Designing a nanobody against an Aquimarina DUF4251 protein

The target is a DUF4251 domain-containing protein from an unclassified Aquimarina.

Target sequence: MKILILGFLTLSFMTRSLDIEKLLYKHIDQIQNALPIHEGNHPSINSYVIKGDYEYLGEQYKDIYISTDKNKIIQNFSFGIIGRMNRQFYDKMITEYGEPDEITKKDNITTGKPSISRGITSMESTYTLKECTFEEEPLYIIWNKEGYTVKVLLKQEQRTTIKSIFITIGNVNL

Starting nanobody, numbered sequentially along the chain: QVQLQESGGGLVQAGGSLRLSCAASGSISGADGVGWYRQAPGKQREFVAISELGALTYAGSVKGRFTISRDNAKNTVYLQMNSLEPEDTAVYYCNVLKDLVFYWGQGTQVTVSA

In silico complex, binder last:
């Protein structure tokens, strides 16, 4: 009972119920309300969106994004939830998927590249990853399931308090 | 909207080096991630190197030999490839992740001869 809970527990009669497990690795044409995302004046052949109002484990989100390969075979579904992943939400993920296979956070700075904008020098840093616990404010939480992966990316803007939870289900390393 | 164009591929002997470039038509400074992937003939596309929110991940087969980087001022993503092996022969694709959307380049061929 994976993302199917999303389809049955979170969707109203006015939105489509999606069984992501049944739709992964199928042709995009099996989703009738998927709209291509445009690249300039042309529709994308690799990216689609299903617009709506959805709920995932008690959290609200708007749209479902779909990536395909060159043959229009669905590779993953992605969506974003504004806010922090608290312990209650994490426990619901554990109930749904079991214990995660990886929990990691940023570790060591590897390199920074200076840039100059309006006379101000700034450094853009990169990092390696280190295993951590959920309480250590991870960057990634990963479940490896049979035939697909559930990847949680906990995004935080460095200069704001805005946090987002990005969830990708399927082939997460396209 | 982001359109990507790879360059820098070619034929190189084992032990050699190449630097791949990926020029973007739109700004990548706000992108959540940049990456390189490759596809050998008859095989599935596999990830090579990813930088997502600054966190670097490399495929085990390339770790220590390949380095991903980007230059936001030039809207360009790079892959420095050192100590190349014949098994690195593939079409290499860059991608950019921005606002939950993956943007892909058309690929550049890398061929490593023994």
């Amino acid at each position: 009972m994976k993302i199917l809970i999303l389809g049955f527990l979170t969707l109203s009669f006015m939105t489509r119920s999606l069984d992501i497990e049944k739709l992964l690795y199928k042709h995009i044409d099996q989703i009738q309300n998927a709209l291509p995302i445009h690249e300039g004046n042309h529709p994308s052949i690799n990216s689609y969106v299903i617009k709506g109002d959805y709920e995932y484990l008690g959290e609200q989100y708007k749209d479902i994004y779909i990536s395909t390969d060159k043959n229009k075979i669905i590779q993953n579904f992605s969506f974003g939830i504004i806010g922090r992943m608290n312990r209650q939400f994490y426990d619901k993920m554990i109930t749904e998927y079991g214990e995660p296979d990886e929990i990691t956070k940023k570790d060591n700075i590897t390199t920074g590249k200076p840039s100059i904008s309006r006379g101000i020098t700034s450094m853009e840093s990169t990092y390696t990853l280190k295993e951590c616990t959920f309480e250590e404010e991870p960057l990634y939480i990963i479940w490896n399931k049979e035939g697909y992966t559930v990847k949680v990316l906990l995004k935080q803007e460095q200069r704001t308090t805005i946090k987002s939870i990005f969830i990708t289900i399927g082939n997460v390393n396209l | 909207q982001v359109q990507l164009q790879e360059s820098g591929g070619g034929l190189v002997q084992a032990g050699g080096s190449l630097r791949l470039s990926c020029a973007a038509s739109g700004s990548i400074s706000g992108a959540d991630g940049v990456g390189w992937y490759r596809q050998a003939p008859g095989k599935q596309r596999e990830f090579v190197a990813i930088s997502e929110l600054g966190a670097l991940t490399y495929a085990g087969s390339v770790k220590g030999r390949f380095t991903i980087s980007r230059d936001n001022a030039k809207n360009t993503v790079y892959l420095q490839m050192n100590s190349l092996e014949p098994e690195d022969t593939a079409v290499y694709y860059c991608n950019v992740l921005k606002d939950l959307v993956f943007y892909w380049g058309q690929g550049t061929q890398v061929t490593v001869s023994a």

All structures and mutation effects described here come from computation and have not been measured by experiment.

What does L53F+L56G do in CDR2? The variant scores far below the starting design. Originally, the binder's Leu53 lies against the target's Leu153 and Lys155 and hydrogen bonds through its backbone to Lys106, while Leu56 rests on the target's Thr126 and pairs backbones with Tyr127. The variant cannot be placed reliably on the target. A bulky ring may fit poorly at 53, or glycine may loosen the backbone pairing at 56.

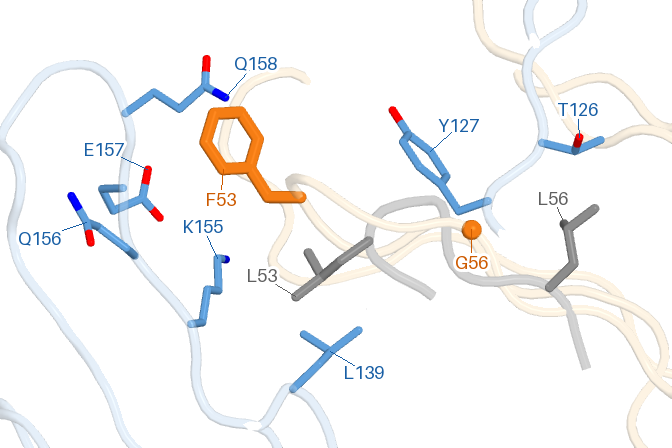
L53F+L56G near the target's Thr126, Tyr127 and Lys155, with old side chains in gray, new ones in orange and target residues in blue. In every panel, a dashed line is a polar contact in that particular model; the text goes by what most predictions agree on, which may be fewer bonds.

How does V101R fare in CDR3? It is predicted to weaken binding greatly. The binder's Val101 sits against the target's Ile37 and Tyr65, whereas arginine leaves no dependable model of the complex. A long, charged side chain may be hard to accommodate with the loop in its present arrangement.

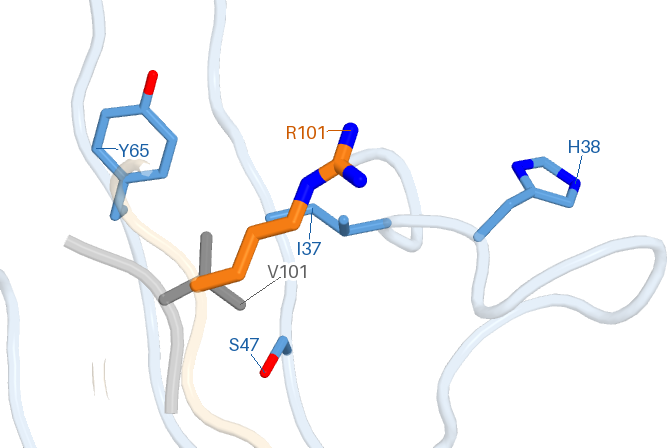
V101R overlaid on the earlier pose, with the target's Ile37, His38, Ser47 and Tyr65.

What about F102H, next door? This mutation is computed to be favorable, and the variant becomes the current lead. The binder's Phe102 touched the target's Leu174 and made a backbone hydrogen bond to Ser47, but histidine holds no lasting contact. As the nanobody shifts, its Tyr78 reaches the target's Ile120, its Tyr37 leaves Asn173 and its Val101 leaves Ile37. These contacts do not readily explain the gain.

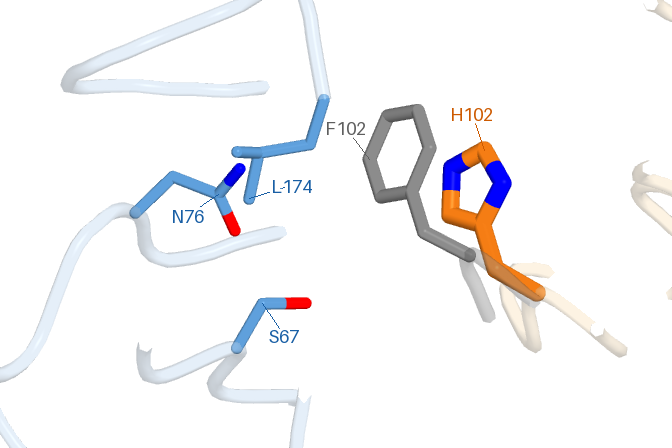
F102H with the target's Ser67, Asn76 and Leu174.

What happens with T57I+V101R? The pair is predicted to boost binding and is carried forward. In CDR2, Thr57 only grazed the target's Leu129, while the more hydrophobic isoleucine nestles against both Leu129 and Tyr140. Arg101 keeps valine's contact with the target's Tyr65. The pose shifts, giving the binder's Arg45 and Phe47 backbone hydrogen bonds to the target's Asn171 and Asn173, at the cost of a salt bridge from its Arg70 to the target's Glu124. Ile57 plausibly helps, though it is not tested alone. Arginine at 101 is evidently acceptable alongside Ile57 and His102.

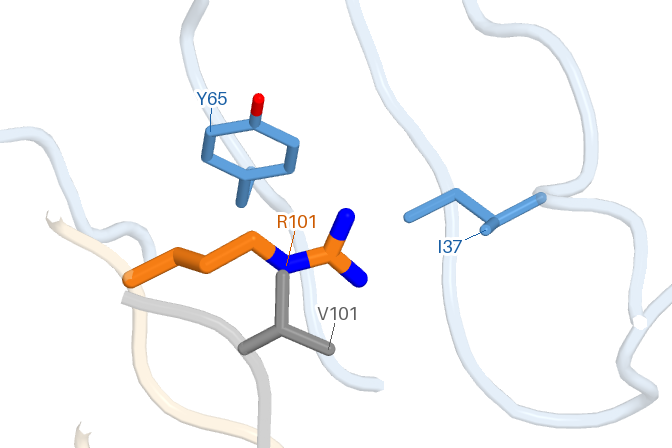
V101R with the target's Ile37 and Tyr65.

Where does G54S+R101S land? It scores far below the current lead, and the nanobody docks differently. The binder's Gly54, in CDR2, lightly brushed the target's Lys106 and residues 125 to 127; serine ends up loosely beside Tyr65, Ser67 and Ser78. Meanwhile, binder position 101 moves from the target's Tyr65 to Thr126. The two loops have roughly traded places, and either mutation could be the cause.

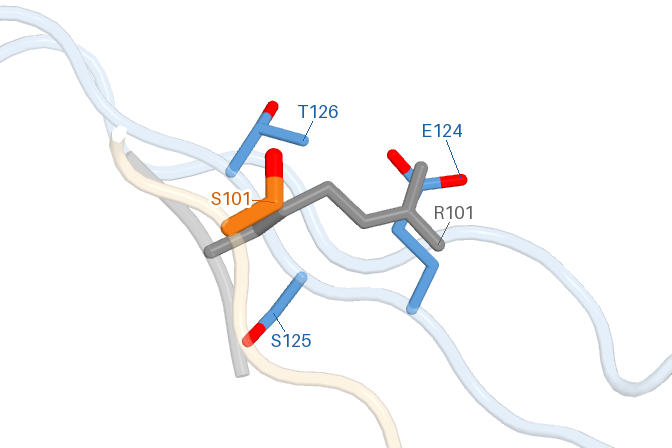
R101S with the target's Glu124, Ser125 and Thr126, the old binder overlaid on the new pose.

How does D32R+G54A compare? This variant is expected to be a much weaker binder, and no convincing complex emerges. Asp32 in CDR1 formed a salt bridge with the target's Lys155, so arginine replaces an attraction with a likely repulsion. Alanine also adds a methyl group where the binder's Gly54 skirted the target, which may contribute.

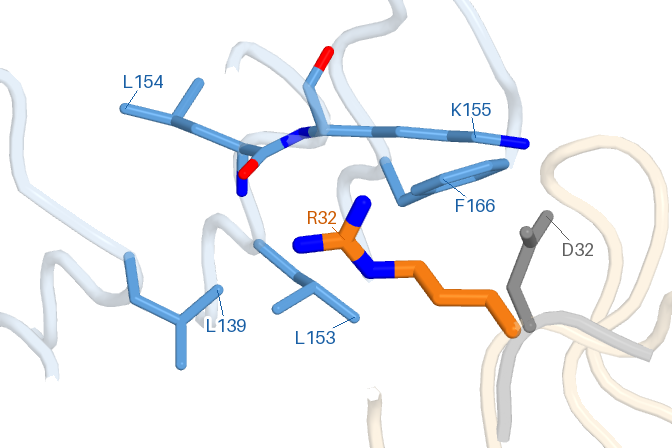
D32R overlaid on the earlier pose, with the target's Leu153, Lys155 and Phe166.

What comes of E52D+L56V, both in CDR2? The pair is predicted to diminish binding. The binder's Glu52 hydrogen bonded to the target's Tyr140, formed a salt bridge with Lys151 and touched Leu153. In the variant's different pose, the shorter aspartate pairs with Lys155 and lies against Leu153 and Phe166. Val56 meets the target's Tyr65, giving up leucine's contact with Thr126 and its backbone pairing with Tyr127. Shortening these side chains may unseat the loop, but their separate effects are unknown.

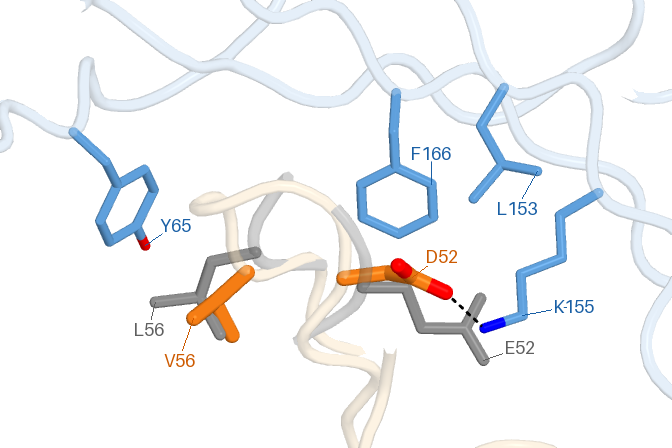
E52D+L56V with the target's Tyr65, Leu153, Lys155 and Phe166, the old binder overlaid on the new pose.

And D32R on its own? It is computed to be highly unfavorable, again without a trustworthy pose. Replacing the binder's Asp32 is therefore enough for a large loss, with no help from Ala54. The likeliest reason is that the target's Lys155 loses its acidic partner and faces another positive charge.

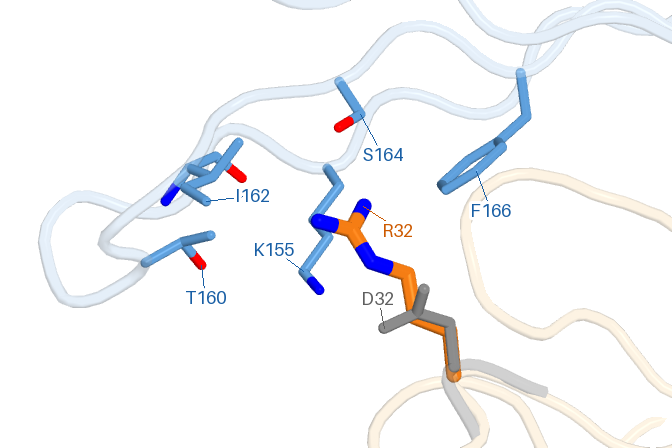
D32R overlaid on the earlier pose, with the target's Lys155, Ser164 and Phe166.

What does L100F+R101H bring to CDR3? It is predicted to strengthen binding and becomes the current lead. The binder's Leu100 covered the target's Gly80, Ile82 and Phe166. Phenylalanine keeps these, extends to Tyr65, Phe79 and Ser164, and makes a backbone hydrogen bond to Ser78. His101 retains the target's Tyr65, adds Ser67 and hydrogen bonds to Ser47, while the binder's His102 now touches Thr168. A broad ring seems to suit the largely hydrophobic patch, and a compact polar ring the serines beside it, although the two mutations arrive together.

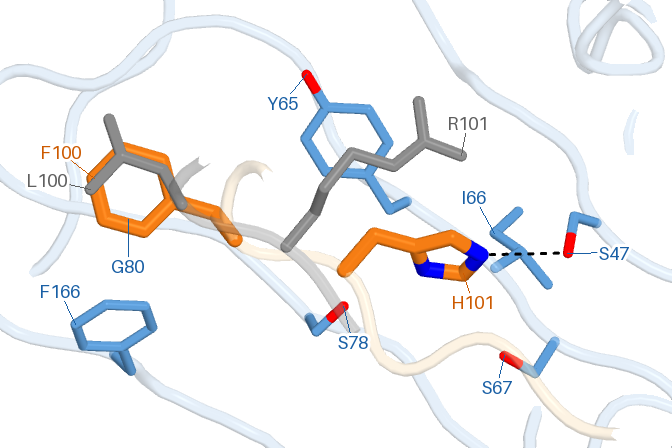
L100F+R101H with the target's Ser47, Tyr65, Ser67, Ser78, Gly80 and Phe166.

How does G54L+Y103N turn out? It scores far below the current lead, with no reliable docking. Both original residues made only glancing contacts: the binder's Gly54 with the target's Lys106 and Tyr127, and Tyr103 in CDR3 with Ile37 and Ser47. Lost contacts thus explain little. Leucine may crowd the CDR2 turn, or asparagine may alter the shape of CDR3.

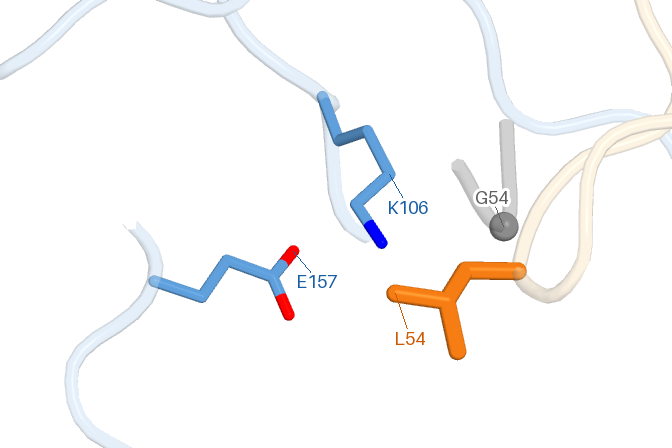
G54L overlaid on the earlier pose, with the target's Lys106 and Glu157.

What is the effect of F100R? A large drop in binding is predicted. Of the target patch that the binder's Phe100 covered, arginine keeps only Phe166, and the backbone hydrogen bond to Ser78 disappears. The pose shifts, and the binder's Tyr37 and Phe47 lose their hold on the target's Val172 and Asn173. A flexible, charged chain appears to be a poor substitute for a flat ring here.

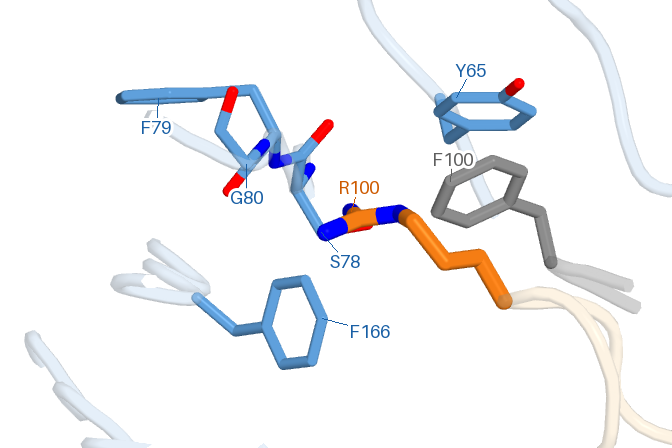
F100R with the target's Tyr65, Ser78, Phe79, Gly80 and Phe166, the old binder overlaid on the new pose.

What follows from I50V+G54Y in CDR2? The combination is computed to be strongly unfavorable and yields no credible pose. The binder's Ile50 only skimmed the target's Tyr140 and Leu174, and valine is a modest trim. Tyrosine is a far bigger change from Gly54, beside the target's Lys106 and Tyr127. Every variant replacing this glycine has scored far below its lead, suggesting a need for its small size or backbone freedom, but each also carried another mutation.

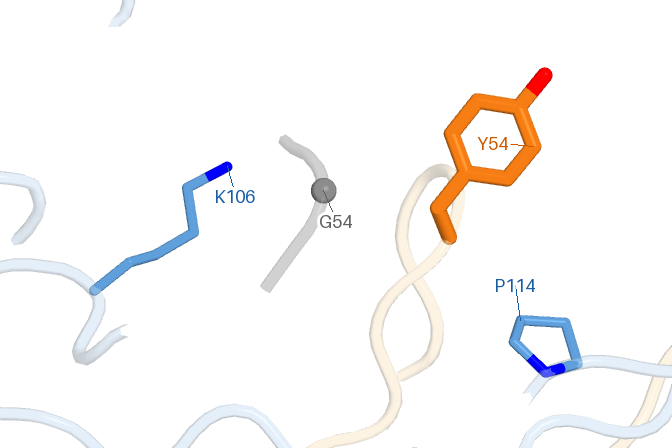
G54Y overlaid on the earlier pose, with the target's Lys106 and Pro114.

How does Y58V+F100N perform? It is expected to be a far weaker binder than the current lead. Position 58 in CDR2 makes no consistent target contact with either side chain. The binder's Asn100, like arginine, holds only the target's Phe166, and in the shifted pose His101 no longer rests on Ser47. Lost aromatic packing is the likelier cause, although Val58 could affect the nanobody's own structure.

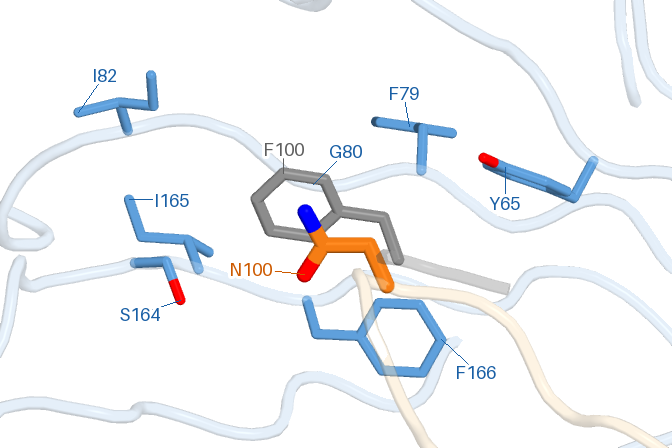
F100N with the target's Tyr65, Phe79, Gly80, Ile82 and Phe166.

What about V34L+E52I? The variant scores about level with the current lead, which is kept. In CDR1, leucine reaches the target's Met123, where Val34 had no stable contact. The binder's Ile52 still touches the target's Leu153 but lacks glutamate's bonds to Tyr140 and Lys151, and Leu56 loses its backbone pairing with Tyr127. New hydrophobic contact may offset these losses, or the polar bonds may contribute less than their appearance suggests.

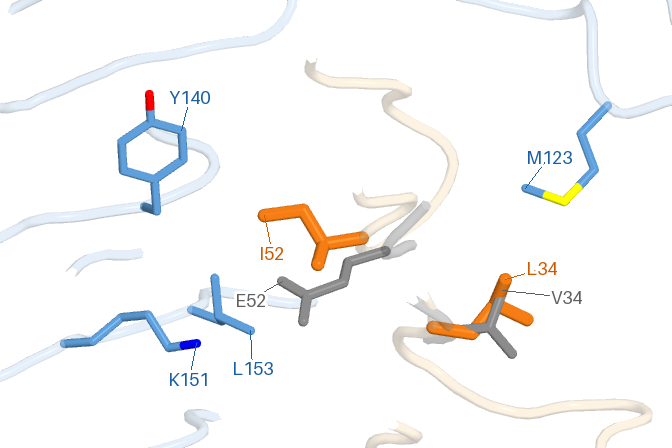
V34L+E52I with the target's Met123, Tyr140, Lys151 and Leu153.

What does F100L do, restoring the original residue? It is predicted to weaken binding sharply. The binder's Leu100 still meets the target's Gly80, Ile82 and Phe166, but loses Tyr65, Phe79, Ser164 and the backbone bond to Ser78. Neighboring His101 also loses its hydrogen bond to the target's Ser47. This single mutation shows that the predicted advantage depends on Phe100 when histidine sits at 101. Hydrophobicity alone seems insufficient, and the ring may also help position its neighbor.

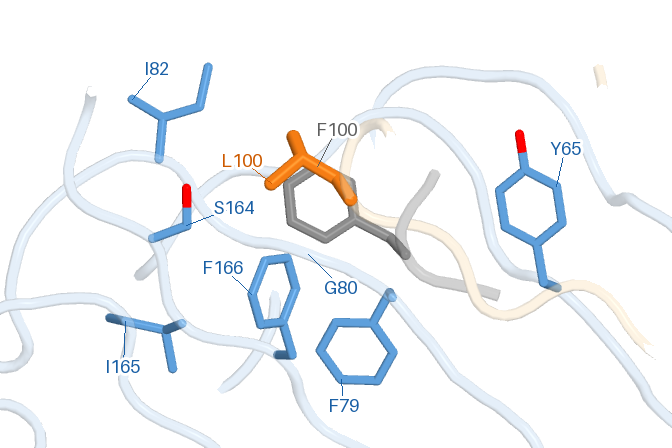
F100L with the target's Tyr65, Phe79, Gly80, Ile82, Ser164 and Phe166.

The best design overall carries T57I+L100F+V101H+F102H relative to the start. It scores far above the starting nanobody, and its interface is modelled with confidence.

Final sequence: QVQLQESGGGLVQAGGSLRLSCAASGSISGADGVGWYRQAPGKQREFVAISELGALIYAGSVKGRFTISRDNAKNTVYLQMNSLEPEDTAVYYCNVLKDFHHYWGQGTQVTVSA

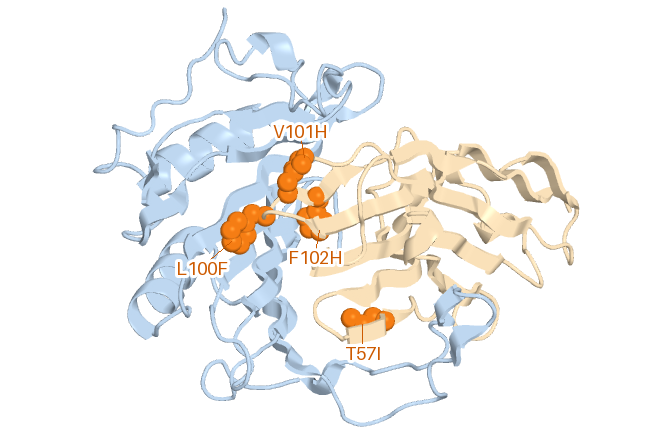
The final complex, with the target in pale blue, the binder in pale orange and side chains that differ from the start as orange spheres.

The predictions most clearly favor two binder residues: aromatic Phe100, spread over the target's Tyr65, Phe79, Gly80, Ile82 and Phe166, and acidic Asp32, opposite the target's Lys155. They also favor histidine at 102, which in the final model hydrogen bonds to the target's Ser67 and Thr168. With less direct evidence, they support histidine at 101 beside the target's Ser47 and hydrophobic Ile57 against Leu129 and Tyr140.

In CDR2, the cautious choice is to keep Leu53, Gly54 and Leu56, although none was changed alone. Glu52 appears more negotiable, since isoleucine is tolerated there alongside Leu34. The predictions argue against a positive charge at binder position 32, against leucine, asparagine or arginine in place of Phe100 and, tentatively, against any side chain at 54.